# Fitting a minibinder to the active-site face of a thioredoxin

A protein face made of short loops, an exposed tryptophan and scattered charges poses an awkward chemical problem. A binder must cover nonpolar surface while compensating each polar group it strips of water. The target here is such a case, a thioredoxin from Elusimicrobiota, and the binder is a 65-residue miniprotein. All structures and effects described come from a structure prediction model, so real binding may differ.

Target sequence: MDSKLTVTDASFETAFKKYEKAEMIEFFASWCQHCKQMAGLVNTLAKAYANRAAVLAVDVETSPRTARRFGVQGVPAFVFVKNGQIVKRMAGEFSEEELRRQLDALLK

Starting binder: MRIVDTVERDGNTYILVEDRGRYRLDIYDADGRLLLAMGDERQSDEEQERALRWMRAVMRNLRAQ

Modelled complex:
Amino acid sequence: MDSKLTVTDASFETAFKKYEKAEMIEFFASWCQHCKQMAGLVNTLAKAYANRAAVLAVDVETSPRTARRFGVQGVPAFVFVKNGQIVKRMAGEFSEEELRRQLDALLK
Amino acid sequence: MRIVDTVERDGNTYILVEDRGRYRLDIYDADGRLLLAMGDERQSDEEQERALRWMRAVMRNLRAQ
Repeated sequence: MDSKLTVTDASFETAFKKYEKAEMIEFFASWCQHCKQMAGLVNTLAKAYANRAAVLAVDVETSPRTARRFGVQGVPAFVFVKNGQIVKRMAGEFSEEELRRQLDALLK
Repeated sequence: MRIVDTVERDGNTYILVEDRGRYRLDIYDADGRLLLAMGDERQSDEEQERALRWMRAVMRNLRAQ
């Protein structure tokens, strides 16, 4: 079972509210090589934080309204949410350690 | 390598680049650091066309602001 949750424009709001206490939202595209290279580490983080923070994933091509809502202009991009509020935006390729630091900070 | 378009917005610089028939969008932050380069030689022709459509849409949206 894949522990990260891929959402669409239709399903985003329900998932966002359900997990609003703590979540990392990844924005990706199928043509994005850096996104493909990061897929394994994002899944690893989703499993490692499964009972503490949700990891959501949004394909910017199939869910353009959600991408626009979060101001996503390039992929990969990551948005961190605590209690329904965006607390951090990061664009680009990051190491697993960098993303872990942000998730740990989110849970403090 | 050829610069096709440049837009500055909110401290970031967006440079659309063409190299040997392939396109890349480079995004720099206010400190001049490369945040992201979208476009990759490993993309298939179909992937490059989809990526280029995204890149052009980004540039259009920035200019419409």

The binder presents a β-sheet, a loop and a helix to the target's W31 and its Q73–V75 loop. Each mutant is made from, and compared with, the working design, meaning the best one so far.

## The helix and the rim around target W31

The first mutant is I27Y/E47K. Binder I27, on the third strand, grazes target G74, while E47, on the helix, lies against target W31 and forms a salt bridge with K36. The predicted effect is strongly negative, and the model cannot place the binder reliably. Setting one lysine opposite another plausibly turns attraction into repulsion, though the bulkier tyrosine may contribute.

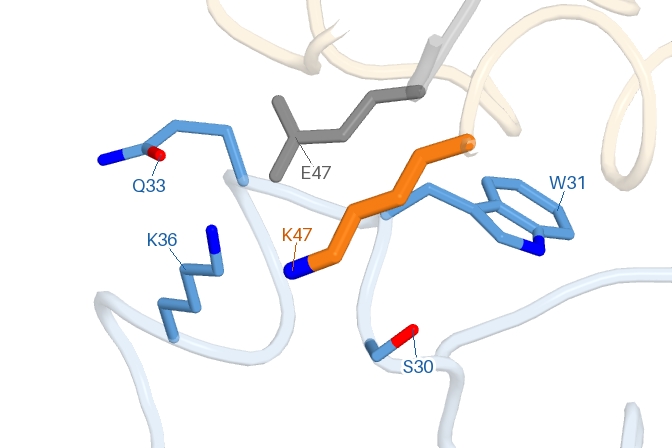
E47K beside target S30, W31, Q33 and K36, with the old side chain gray, the new one orange and target residues blue. Only one of the repeated predictions is pictured each time, with dashes for its possible hydrogen bonds; the text goes by what most predictions agree on, which may be fewer bonds.

In R42Q/R50I, the binder changes loop residue R42, which rests on target Q33, and helical R50, which hydrogen-bonds to target S30 and pairs with target E61. The mutant is predicted to diminish binding sharply, leaving its position uncertain. Isoleucine can supply neither of R50's polar interactions, which is the likelier cause.

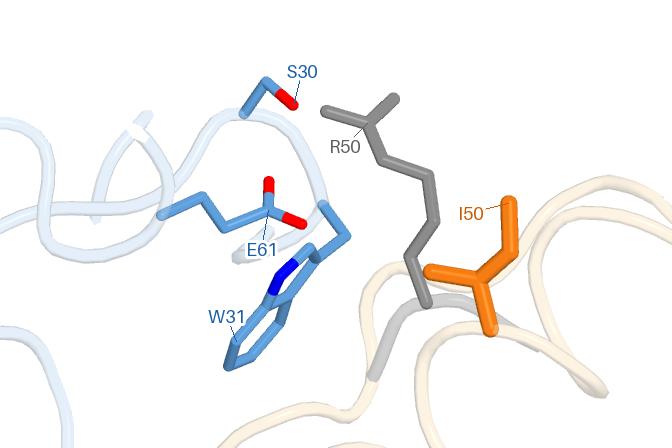
R50I overlaid on the working design's pose, near target S30, W31 and E61.

L36F/R50Q gives that same arginine a polar replacement and enlarges L36, which sits on the fourth strand against target G74 and V75. A large negative effect is predicted, with no dependable docking. Glutamine can hydrogen-bond but lacks arginine's reach and charge, and phenylalanine may crowd the target loop.

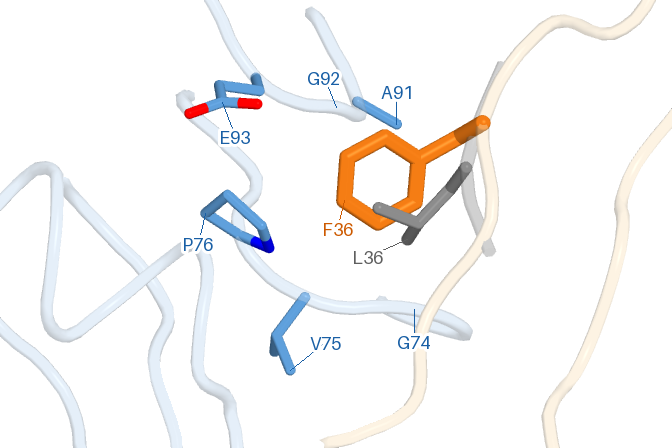
L36F overlaid on the working design's pose, among target residues including G74, V75 and G92.

R50I/A51T again removes the link to target S30 and E61, and also changes the binder's A51, whose methyl group meets target W31. The predicted effect is negative, though less severe than with R42Q/R50I, and the binding mode is unresolved. The lost arginine is the common thread, while β-branched threonine is also a poorer helix former than alanine.

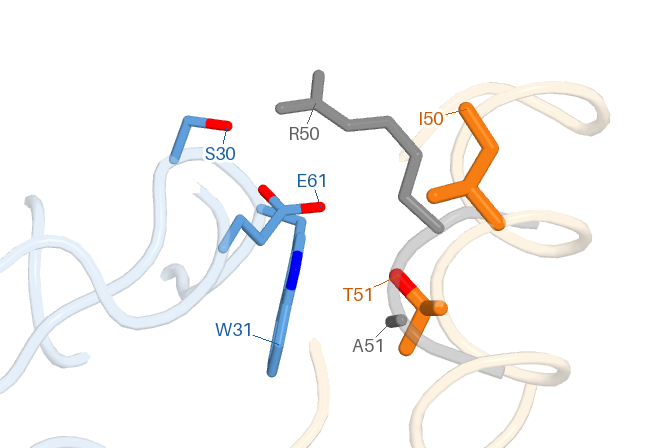
R50I/A51T overlaid on the working design's pose, with target S30, W31 and E61.

L35I/D40H/A51I spans three binder elements: strand residue L35 brushes target A91 and G92, loop residue D40 leans on Q33, and helical A51 faces W31. Together the mutations are predicted to diminish binding greatly, and no trustworthy complex emerges. Isoleucine may be too large for the space beside the tryptophan, but the three effects cannot be separated. The starting binder remains the working design.

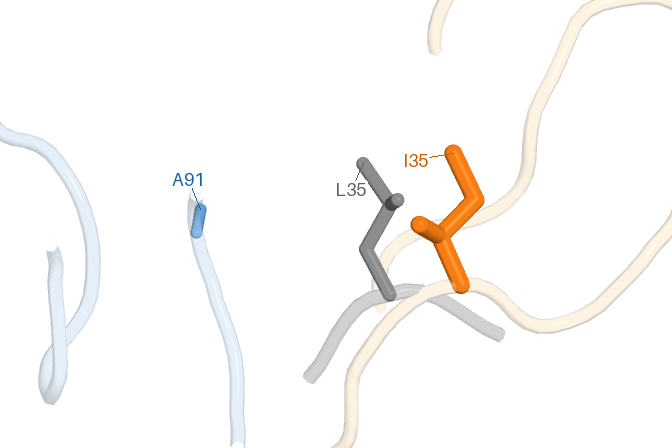
L35I overlaid on the working design's pose, next to target A91.

Next is Q43M/M55F/V58I. The binder's loop residue Q43 hydrogen-bonds to the backbone of target W31; on the helix, M55 has no consistent partner and V58 touches target Q73. The predicted effect is strongly positive, and this becomes the working design.

M43 and F55 both now lie against W31, and I58 keeps the Q73 contact. Binder M38 also reaches target V75, while binder W54 gains contact with G74 and gives up its hydrogen bond to the Q73 backbone. Enclosing the exposed indole in nonpolar side chains probably outweighs the lost hydrogen bonds, although no single mutation can be credited.

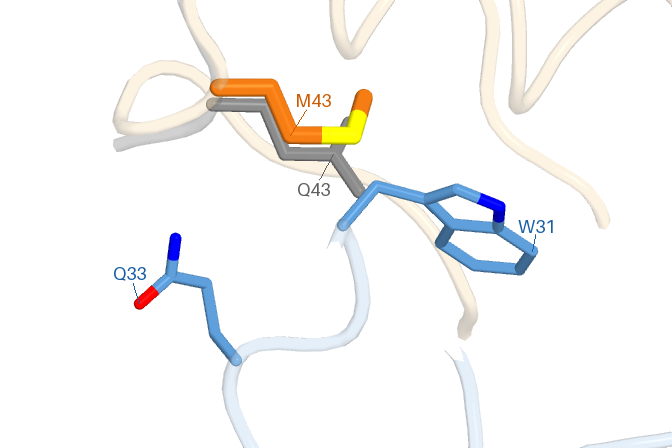
Q43M beside target W31 and Q33.

## The sheet and the helix's C-terminal end

A37V/L62K alters two marginal contacts: binder A37, on the fourth strand, skims target H34, and L62, near the helix end, skims Q73. The mutant is predicted to diminish binding substantially. V37 still only skims H34 and K62 finds no regular partner, so the contacts do not explain the size of the loss. A disturbance to the binder's own packing is possible.

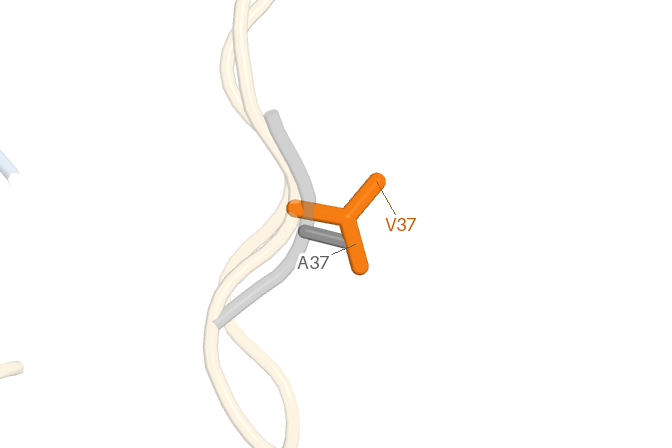
A37V, with no target residue near enough to be drawn.

I15T/N61E changes binder I15 on the second strand and N61 on the helix, neither of which consistently touches the target. The pair is predicted to boost binding and is carried forward. T15 remains out of contact, but the binder's new E61 forms a salt bridge with target R68. That added charge pair is the natural explanation, though it is not tested alone.

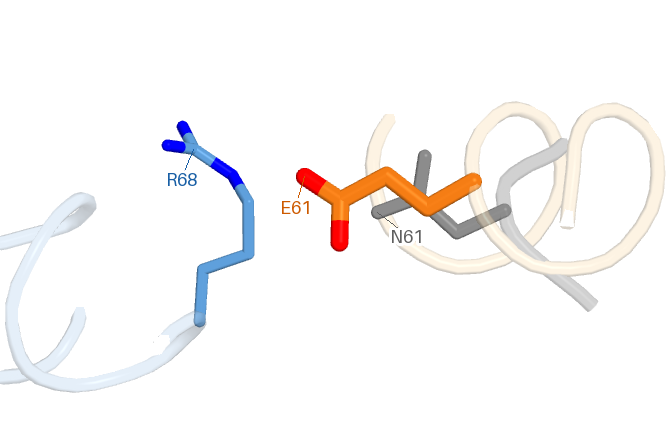
N61E on the binder, with target R68.

R50M/E61Y/L62K replaces binder R50, partner of target S30 and E61; the binder's own E61, partner of target R68; and L62, at the fringe of Q73. The predicted effect is markedly negative, and the model settles on no convincing arrangement. Methionine and tyrosine are uncharged, so the loss of both salt bridges is a likely cause.

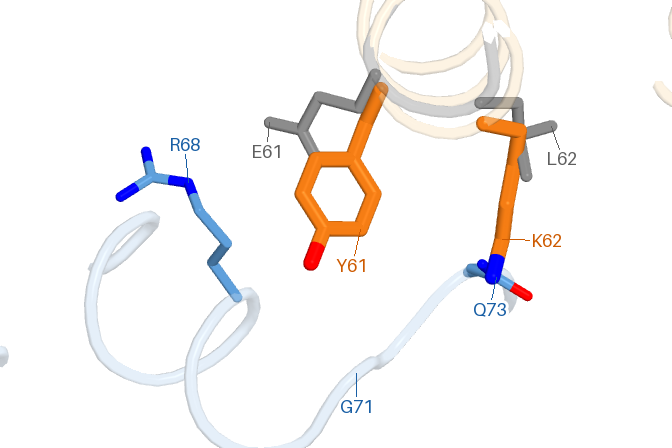
E61Y/L62K overlaid on the working design's pose, near target R68, G71 and Q73.

Y14F/D26Y lies in the binder's sheet, where Y14 both rests against and hydrogen-bonds to target Q73, and D26 has no stable target contact. Here the predicted effect is positive, and both mutations enter the working design. F14 keeps the Q73 contact without the hydroxyl, Y26 does not engage the target, and binder M38 loses touch with V75. These contacts do not account for the gain; tyrosine may simply suit a β-strand better than aspartate does.

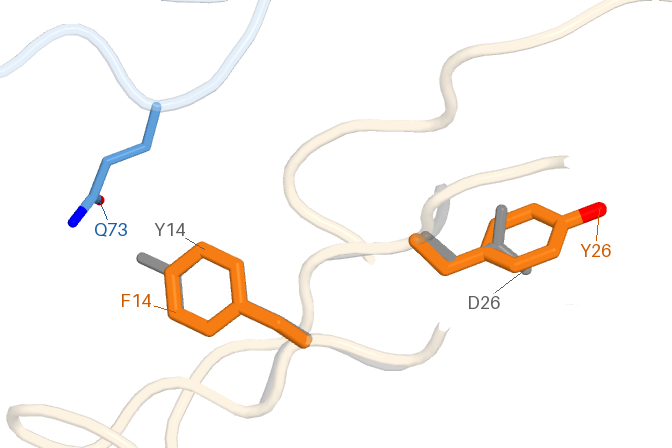
Y14F/D26Y, with target Q73.

## The contacts near target K36 and Q33

F14Y/E47F restores the hydroxyl on the binder ring that meets target Q73, and replaces the glutamate that touches target W31 and pairs with K36. This is predicted to diminish binding heavily, with the binder's placement left in doubt. Earlier working designs accommodate Y14, so suspicion falls mainly on F47, which offers K36 no countercharge.

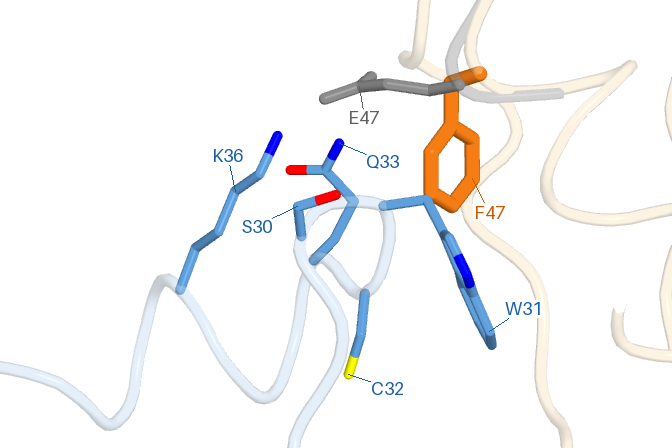
E47F overlaid on the working design's pose, among target residues including W31, Q33 and K36.

A37I/E47L puts an aliphatic residue at that same W31 and K36 contact, and enlarges binder A37, which now has no persistent target partner. The predicted effect is negative and large. L47 still touches W31, but the salt bridge is gone, and I37 adds no contact. Nonpolar contact alone seems insufficient at position 47, though both mutants with a β-branched residue at 37 fare poorly, so I37 may share the blame.

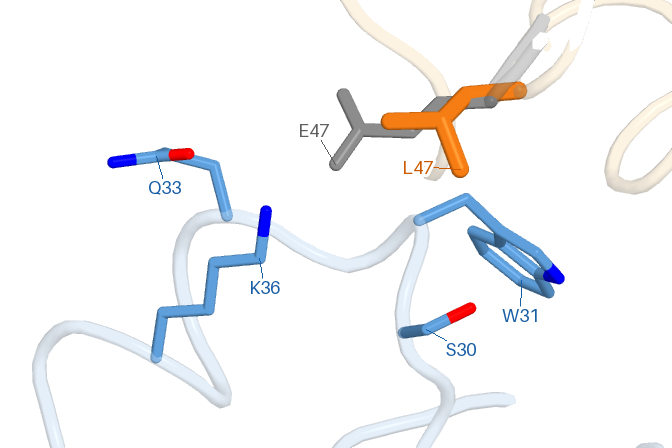
E47L beside target S30, W31, Q33 and K36.

T15V/R42S changes binder T15, which is out of contact, and R42, which by now only brushes target Q33 and Q37. Predicted binding is essentially unchanged, and the working design is kept. V15 makes no regular contact and S42 still grazes Q33. Both positions appear peripheral, which supports reading the earlier R42Q/R50I result as mainly a loss of R50.

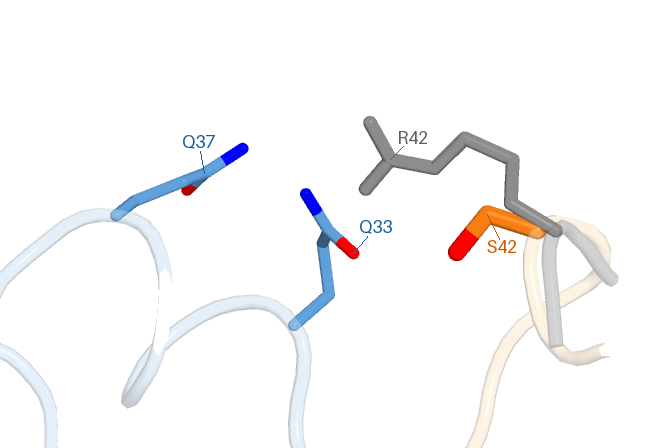
R42S near target Q33 and Q37.

## Along the target's Q73–V75 loop

F14Y/M38Y pairs the tyrosine opposite target Q73 with a change at binder M38, which reaches from the fourth strand to target W31 and G74. A steep fall in binding is predicted, and no docking geometry is credible. A rigid ring probably fits this gap less well than flexible methionine, although Y14 may also cost something.

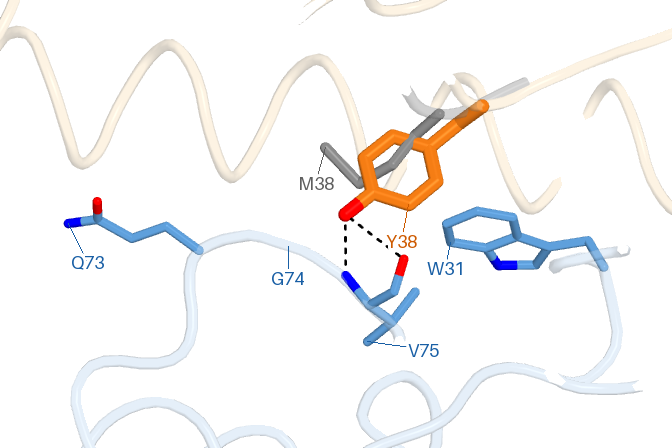
M38Y among target W31, Q73, G74 and V75.

In E61P/L62K, binder E61 starts out lying along target R68 in a salt bridge, and L62 lightly touches Q73. The predicted effect is strongly negative. Neither new residue holds a target contact, and a new hydrogen bond from binder N12 to Q73 does not compensate. Proline removes the charge and may distort the helix, while K62 has appeared only in mutants that fare badly.

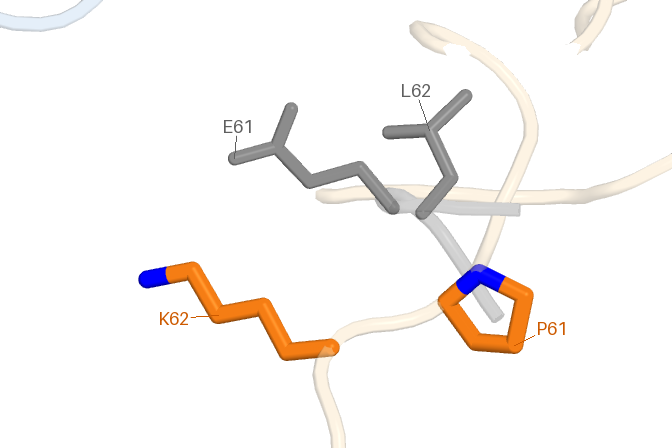
E61P/L62K with the previous binder overlaid on the mutant's pose and no target residue near enough to be drawn.

I27H/M38N/A51W replaces binder I27, at the edge of target Q73; M38, against W31 and G74; and A51, against W31. The combination is predicted to diminish binding severely, and the pose cannot be trusted. Asparagine puts a short polar group into a nonpolar contact, and tryptophan probably overfills the alanine's space. Histidine's share is unknown.

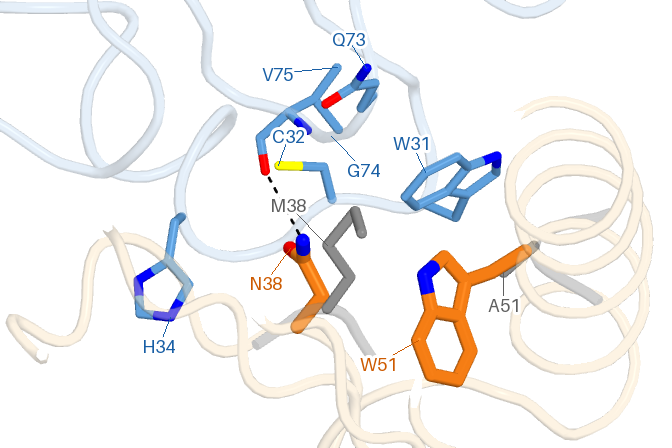
M38N/A51W among target residues including W31, H34, Q73 and G74.

F14T/M38W/A51Y removes the binder ring that covers target Q73 and installs aromatics at M38, next to W31 and G74, and A51, next to W31. A large negative effect is predicted, again without a well-defined complex. Two bulky rings likely compete for room around the target's indole, while threonine would cover less of Q73.

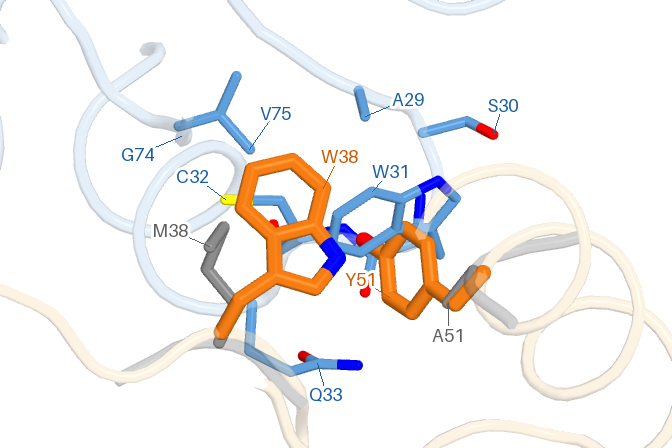
M38W/A51Y overlaid on the working design's pose, near target residues including W31, G74 and V75.

## The interface as a whole

The best design is the starting binder with Y14F/I15T/D26Y/Q43M/M55F/V58I/N61E. It is predicted to bind far better than the start, with a confidently modelled interface.

Final binder: MRIVDTVERDGNTFTLVEDRGRYRLYIYDADGRLLLAMGDERMSDEEQERALRWFRAIMRELRAQ

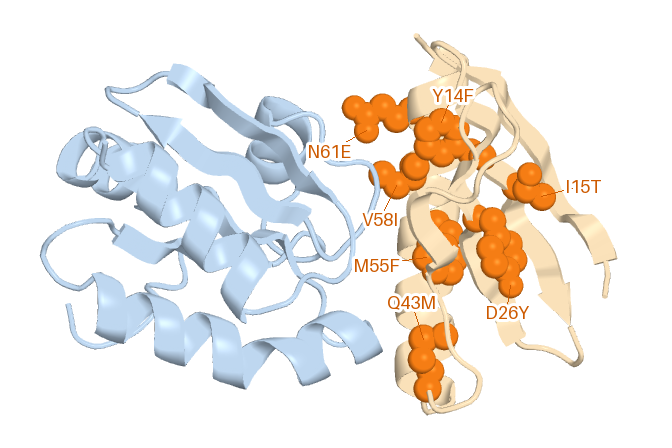
The final complex, with the target pale blue, the binder pale orange and side chains that differ from the start as orange spheres.

The predictions favor a close nonpolar enclosure for target W31, built from binder M38, M43, A51, W54 and F55. They favor flexible methionine at 38 and small alanine at 51, with W54 also reaching target V60 and G74. Along the neighboring target loop, binder L36 covers G74 and F14 covers Q73 without needing a hydrogen bond.

Around that core, the model prefers complementary charges: binder E47 for target K36, binder R50 for target E61 and S30, and binder E61 for target R68. Binder D40 stays against target Q33, while positions 15 and 42 appear to tolerate change.

Because mutations always come in groups, the warnings for individual positions are inferences. The predictions argue against neutralizing or reversing the paired charges, shortening M38 to a polar residue, adding bulk at 36, 38 or 51, and placing β-branched residues at 37, proline at 61 or lysine at 62.